Q: The target is a DUF4404 family protein from a Deltaproteobacteria bacterium.

Target sequence: MEHSDAYIVGRLIERLRLLIAISDEVPTETKLQAQGILKMFEAEVADAEGEHDRAQVRAHYALLYDDLAPYADLEALLSAMRTFISYL

Starting nanobody, numbered sequentially along the chain: DVQLVESGGGLVQPGGSLRLSCAASGFSFRFPYMSWFRQAPGKEREFIGAISKSGGSTYYADSEKGRFTISRDNSKNTLYLQMNSLRPEDTAVYYCAAIVLLRPGDLDWVDYWGQGTLVTVSS

Predicted complex (target, then binder):
Amino acid sequence: MEHSDAYIVGRLIERLRLLIAISDEVPTETKLQAQGILKMFEAEVADAEGEHDRAQVRAHYALLYDDLAPYADLEALLSAMRTFISYL
Amino acid sequence: DVQLVESGGGLVQPGGSLRLSCAASGFSFRFPYMSWFRQAPGKEREFIGAISKSGGSTYYADSEKGRFTISRDNSKNTLYLQMNSLRPEDTAVYYCAAIVLLRPGDLDWVDYWGQGTLVTVSS
Repeated sequence: MEHSDAYIVGRLIERLRLLIAISDEVPTETKLQAQGILKMFEAEVADAEGEHDRAQVRAHYALLYDDLAPYADLEALLSAMRTFISYL
Repeated sequence: DVQLVESGGGLVQPGGSLRLSCAASGFSFRFPYMSWFRQAPGKEREFIGAISKSGGSTYYADSEKGRFTISRDNSKNTLYLQMNSLRPEDTAVYYCAAIVLLRPGDLDWVDYWGQGTLVTVSS
């Protein structure tokens, strides 16, 4: 069964939300900031149409990456997610 | 070899409480993220919540209304689910799960499942 890139990104977003919430390493302030960005990102991925919307998706991904990439478990998930974002 | 063994299930009256345990063995060096799921008759397996490696942080499904508490004791390699104010709708097989998140290319959340323990809430 093949899944759409949006479906796969949605599954990865759910996993990312979980990992942010239960991380022992990410400071609380960073968790709160990343959770806010992730909420906007999720909505943008669901509604992305055309180049402008895709640029917004990439911009919010970059903000998530900046916040979370220092933490190995989260960086690994973001790297996997990047592959599917590039097809949007 | 990794094994997760749930215990503590059984018959309980509505309004009652029950504590489930999950004994983990076969992990060599690191405690994984741990979680609880359940599967009611005729329904899909449902995520209940997860707990951090240290036990310091928990995350519960949005549908959870605060009646269940997840904890772990890493010195005993044991995960717990405290269930309070039980209702007939909580009748299900409850599963312990271990989550390993650093597997490249793997989209599955759960790497190891327990065999399940049956909880029946009925008068």

A: Every structure and binding outcome here comes from prediction rather than measurement.

Q: The first design is G105L, in the binder's CDR3, where glycine has no steady contact with the target. Is it predicted to bind more strongly than the starting nanobody?

A: Yes, much more strongly, and it becomes the baseline. L105 rests on target A80. Binder Y33 also gains contact with target D73, binder W109 with target L19, and the backbone of binder P104 hydrogen-bonds to target R15. Leucine probably covers a nonpolar patch of helix while steadying the loop.

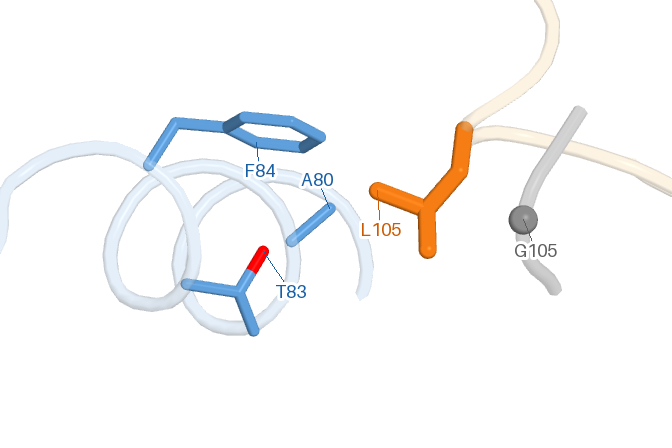
G105L near target A80, T83 and F84, with the old side chain gray, the new orange and target residues blue. In every panel, a dashed line is a polar contact in that particular model; the text goes by what most predictions agree on, which may be fewer bonds.

Q: In CDR2, A50 touches target L18, while S52 lies against target I22 and hydrogen-bonds to target D24. Is A50V+S52H a predicted improvement or a regression?

A: A large regression. No reliable binding arrangement emerges. The bigger side chains may crowd a close-fitting surface, though neither substitution can be blamed alone.

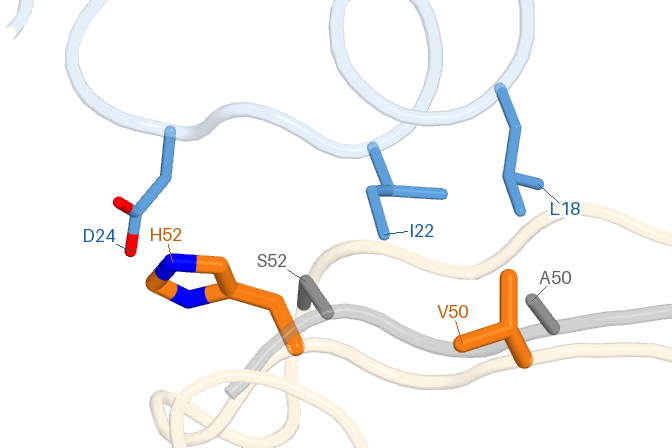
A50V+S52H with target L18, I22 and D24.

Q: Binder L107, in CDR3, touches target H3, and its backbone hydrogen-bonds to target R11 and R15. Would L107Q be expected to raise or lower binding?

A: Lower it sharply, most likely. Q107 only grazes target R15. Binder L102 and R103 pick up contacts, but Y33 and L101 stop packing against target D73, and binder P104 loses its bond to R15. The loop seems to settle less favorably.

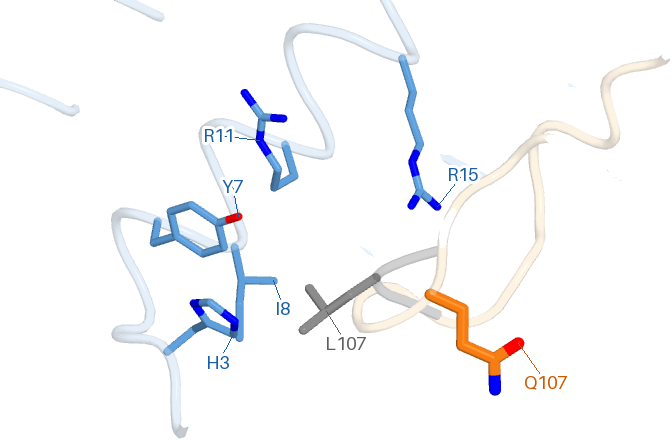
L107Q among target H3, Y7, I8, R11 and R15.

Q: In CDR1, Y33 sits against target L19, I22 and D73, hydrogen-bonding to the last, and binder S52 meets target I22 and D24. Weaker or stronger in the predictions: the binder with Y33H+S52R?

A: Far weaker. The binder cannot be placed with confidence. Histidine may fall short of tyrosine's reach, and arginine may be too bulky despite the acid nearby, but the effects cannot be separated.

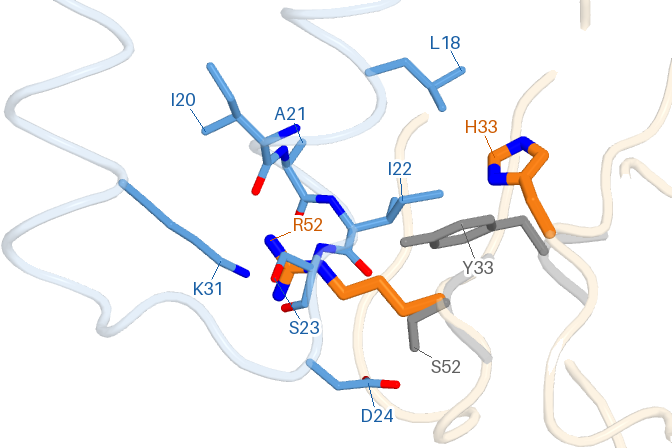
Y33H+S52R laid onto the earlier pose, near target L18, I22, D24 and K31.

Q: K53, in CDR2, forms a salt bridge with target D73. Would swapping the baseline for K53L improve predicted binding?

A: No, it's a setback. The backbone of L53 hydrogen-bonds to target D24, which apparently cannot make up for the lost charge pair.

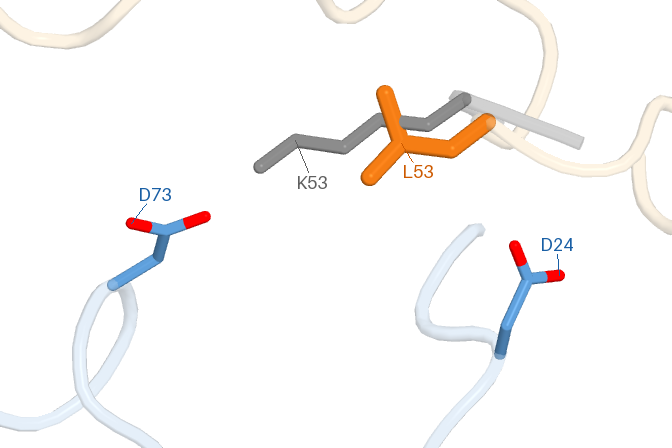
K53L with target D24 and D73.

Q: Binder Y33 contacts target L19, I22 and D73, and W109, in CDR3, lies across target R15, L18 and L19. If the baseline acquires Y33N+W109E, which way does modelled binding move?

A: Downward, most likely. N33 keeps only target I22, and E109 has no lasting partner. Binder L105 reaches target F84, but binder K53 loses its salt bridge. Replacing both aromatic rings with smaller polar groups probably uncovers nonpolar target surface.

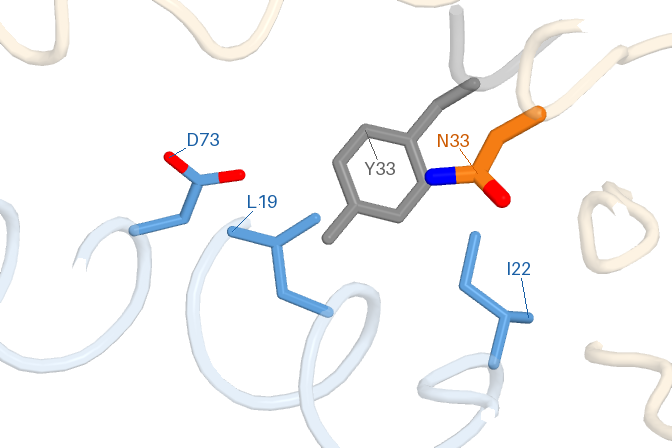
Y33N with target L19, I22 and D73.

Q: S54, in CDR2, hydrogen-bonds to target D24 through its backbone and side chain, and binder L105 touches target A80. Is S54R+L105I a stronger predicted binder than the baseline?

A: No, weaker. R54 adds a salt bridge to target D24 and I105 touches target A80 and F84, while binder W109 loses target L19. These mostly favorable-looking contacts do not readily explain the decline.

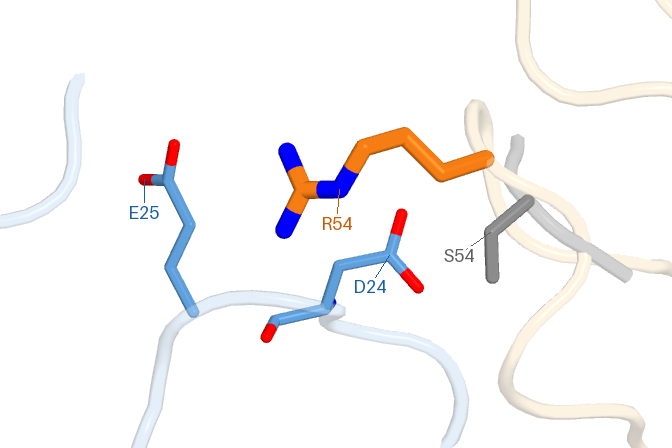
S54R beside target D24 and E25.

Q: S28, in CDR1, makes no consistent contact, whereas binder K53 pairs with target D73. Is S28T+K53V a computed improvement or a regression?

A: A regression. T28 stays unengaged and V53 just brushes target D24. Binder R30 now bridges to target D73, seemingly an inadequate replacement. As with K53L, losing the lysine is the likely cause.

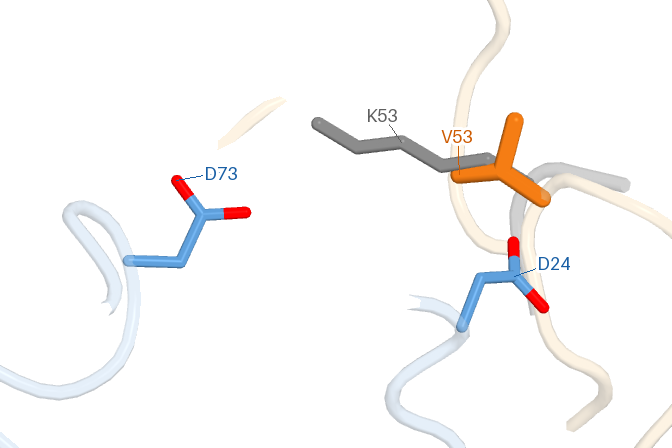
K53V with target D24 and D73.

Q: K53W+W109F changes both that lysine and the tryptophan covering target R15, L18 and L19. Would it be expected to raise or lower binding?

A: Lower it greatly, most likely. There is no dependable complex to inspect. Losing the charge and shrinking the ring could each contribute.

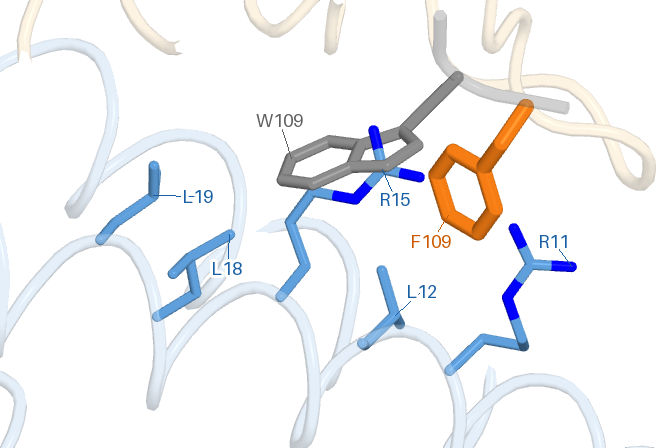
W109F near target R11, L12, R15, L18 and L19.

Q: S28T+L105G changes the noncontacting binder S28 and the leucine on target A80. Is predicted binding weaker or stronger?

A: Much weaker. Neither new residue holds on to the target. Binder Y33 no longer packs against target D73, binder W109 leaves target L19, and binder L107 loses its bond to target R15. This largely mirrors G105L, suggesting that the leucine supports contacts beyond its own.

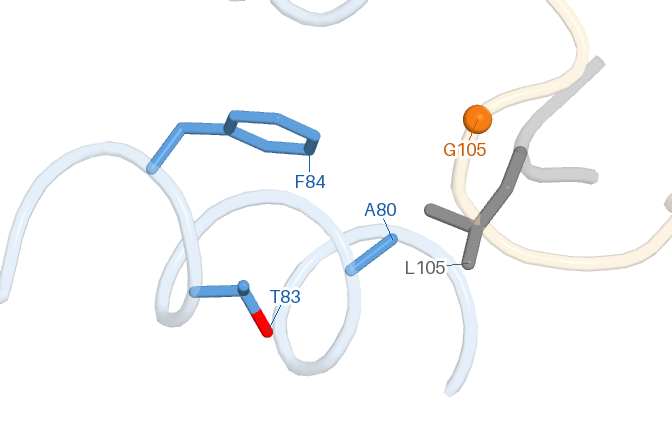
L105G near target A80, T83 and F84.

Q: W109Y alone keeps an aromatic ring where the binder meets target R15, L18 and L19. Would adopting it improve predicted binding?

A: No, it's a step back. Y109 retains target R15 and L18 but misses L19, and binder Y33 loses its packing against target D73. Tryptophan's broader ring probably spans this patch better.

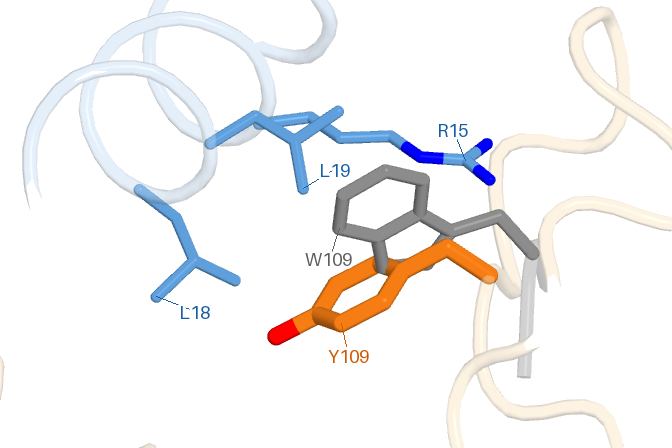
W109Y with target R15, L18 and L19.

Q: In CDR3, the D106 backbone bonds to target R15, while binder L107 touches target H3 and bonds through its backbone to target R11 and R15. With D106S+L107N, where would computed binding move?

A: Upward, most likely, so both substitutions join G105L in the baseline. S106 keeps the backbone bond and N107 hydrogen-bonds to target R11. Binder L102 gains target L19 and D73, and binder P104 gains target A76, although binder L101 leaves D73. Short polar residues may let the loop seat better. Given L107Q, polarity at 107 is not sufficient, and the credit belongs to the pair.

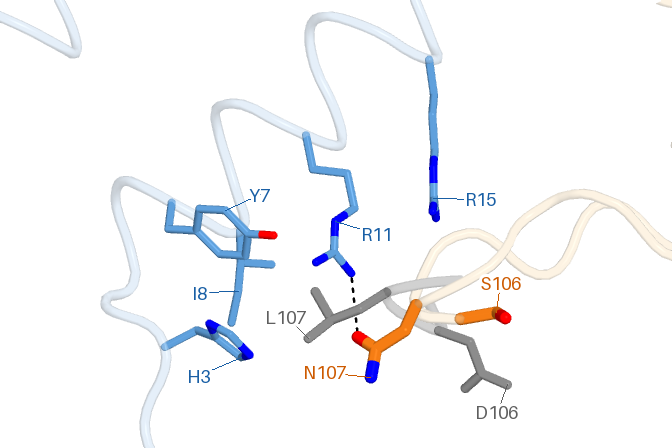
D106S+L107N among target H3, Y7, I8, R11 and R15.

Q: Binder S54 still hydrogen-bonds to target D24. Is S54R by itself predicted to bind more strongly than the new baseline?

A: No, more weakly. R54 leans on D24 and keeps the backbone bond, but the side-chain bond disappears. Binder S57 gains a bond to target K31, while binder P104 leaves target A76. Both designs containing S54R decline, with or without a salt bridge, so a small hydroxyl seems better suited here.

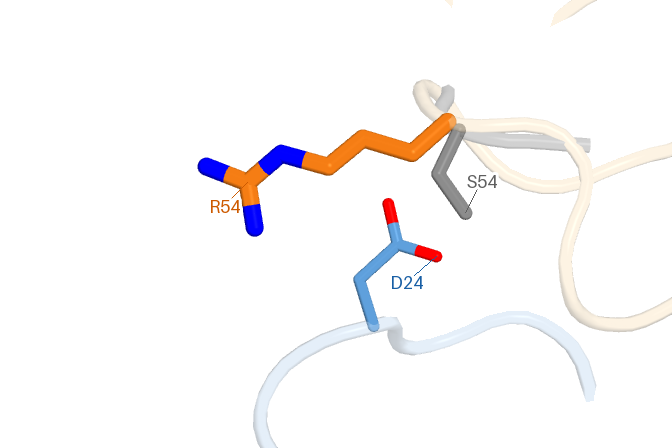
S54R beside target D24.

Q: Binder S52 sits against target I22 and bonds to target D24. Is S52F an improvement or a regression in modelled binding?

A: A severe regression, with no convincing bound arrangement. Phenylalanine lacks the hydroxyl and is probably too large for the space.

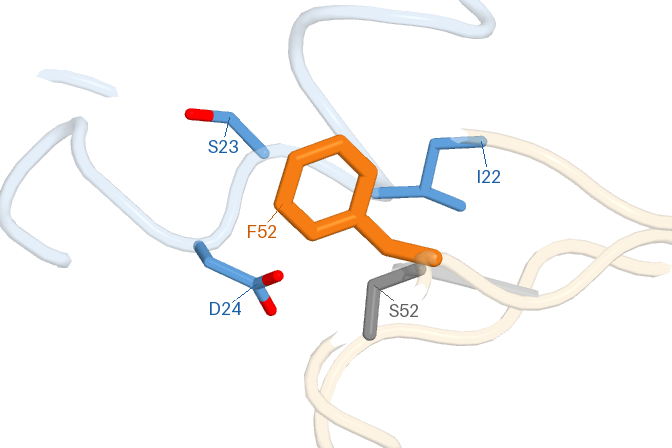
S52F laid onto the earlier pose, with target I22, S23 and D24.

Q: S52D puts a smaller, acidic group at that same spot by target I22 and D24. Should expected binding rise or fall?

A: Fall steeply, most likely. Again the binder's placement is uncertain. Aspartate may repel target D24 and cannot donate serine's hydrogen bond. Every replacement so far is also larger than serine, so crowding may be the common cause.

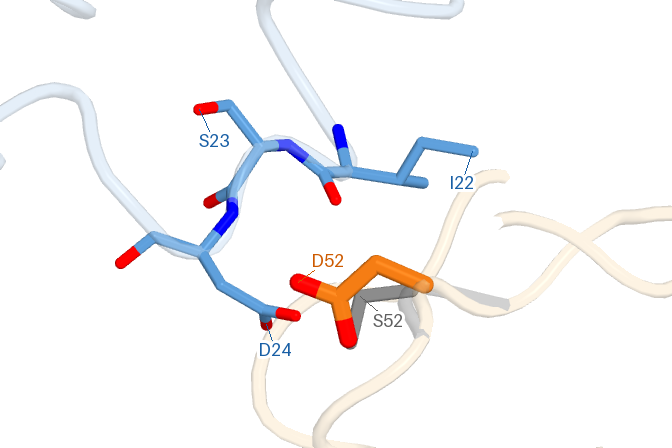
S52D laid onto the earlier pose, with target I22, S23 and D24.

Q: The backbone of binder S106 bonds to target R15, and binder W109 now covers target R15, L19 and L77. Weaker or stronger, as predicted: S106D+W109D?

A: Far weaker. D109 forms a salt bridge with target R11 and a backbone bond to target R15, but D106 disengages. Binder P104 loses target R15 and A76, and binder Y59 loses target R17. Earlier baselines tolerate D106, so the missing tryptophan is the likelier culprit.

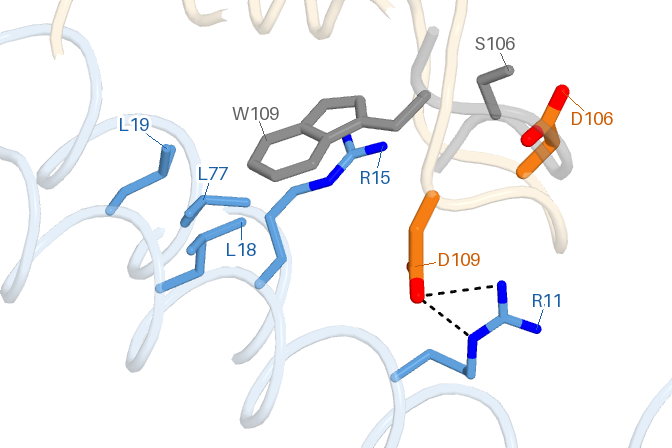
S106D+W109D near target R11, R15, L18, L19 and L77.

Q: Binder L105 now nestles against target L12, A80 and F84. Would changing it together with that tryptophan, as L105I+W109M, improve predicted binding?

A: No, it's a major setback. I105 makes no stable contact, while M109 touches target L18 and bonds through its backbone to target R15. Binder D111 gains a salt bridge to R15, but binder Y59, L102 and P104 lose contacts. Shape appears to matter, since both replacements remain hydrophobic.

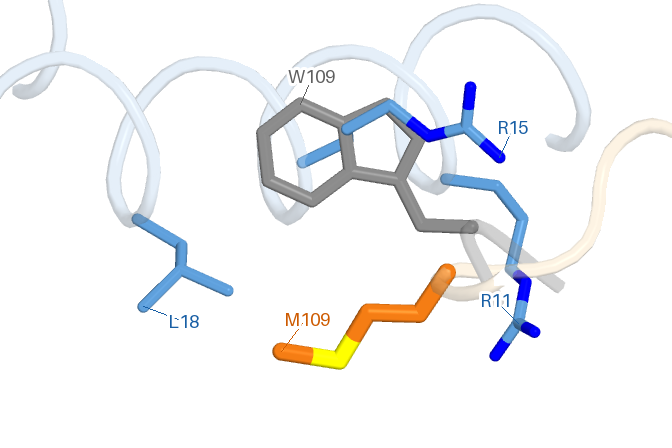
W109M with the old binder laid onto the new pose, near target R11, R15 and L18.

Q: Neither V110 nor D111, in CDR3, steadily touches the target. If the baseline acquires V110Y+D111Q, which way does predicted binding go?

A: Upward, most likely, and both are kept. Y110 only skims target L18, and Q111 has no regular partner. Binder A50 gains target I22 and binder S57 bonds to target K31, while binder W109 leaves target L77. Direct contacts explain little, so the benefit may come through loop shape or charge.

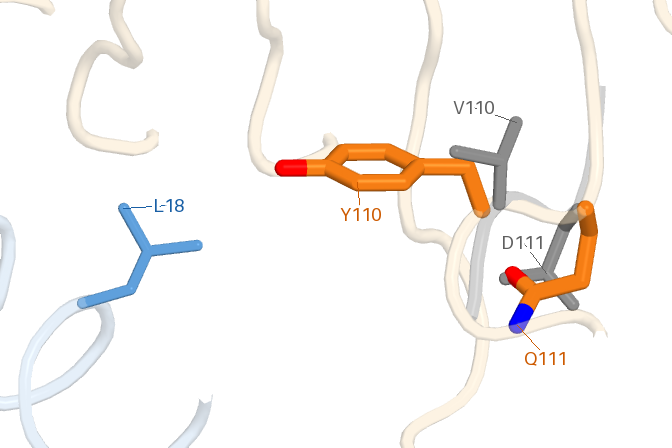
V110Y+D111Q near target L18.

Q: Which design is best overall?

A: G105L+D106S+L107N+V110Y+D111Q, which has a confidently modelled interface and is predicted to bind far better than the start.

Its sequence: DVQLVESGGGLVQPGGSLRLSCAASGFSFRFPYMSWFRQAPGKEREFIGAISKSGGSTYYADSEKGRFTISRDNSKNTLYLQMNSLRPEDTAVYYCAAIVLLRPLSNDWYQYWGQGTLVTVSS

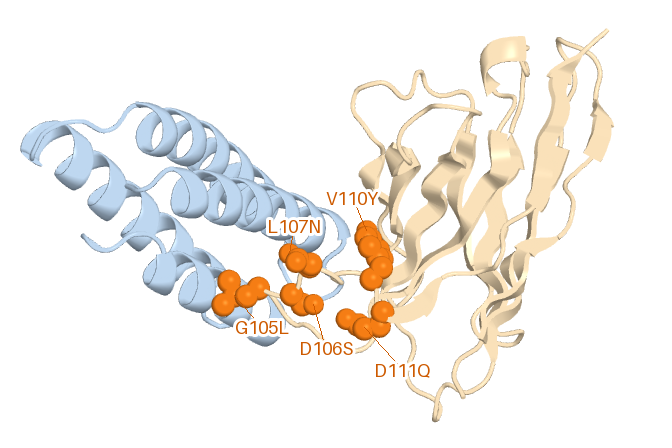
The whole final complex, target pale blue and binder pale orange, with side chains that differ from the start as orange spheres.

Q: What does this target want from a binder?

A: The predictions favor well-fitted nonpolar side chains on its helices: leucine at binder 105 against target L12, A80 and F84, and tryptophan at binder 109 over target R15 and L19. They also favor keeping binder Y33, which covers target L19 and I22 and hydrogen-bonds to target D73.

Around these, they favor specific polar partners: serines at binder 52 and 54 for target D24, and lysine at binder 53 for target D73. In CDR3, the short polar pair S106 and N107 suits target R15 and R11, with R15 held by the binder's backbone. Binder Y110 and Q111 help as a pair, perhaps indirectly.

They argue against larger residues at binder 52, arginine at 54, hydrophobic replacements at 53, glutamine at 107 and smaller side chains at 109. Designs with glycine or isoleucine at 105 also fare worse, though isoleucine never appears alone. A new salt bridge is no assurance of better predicted binding when existing packing is lost.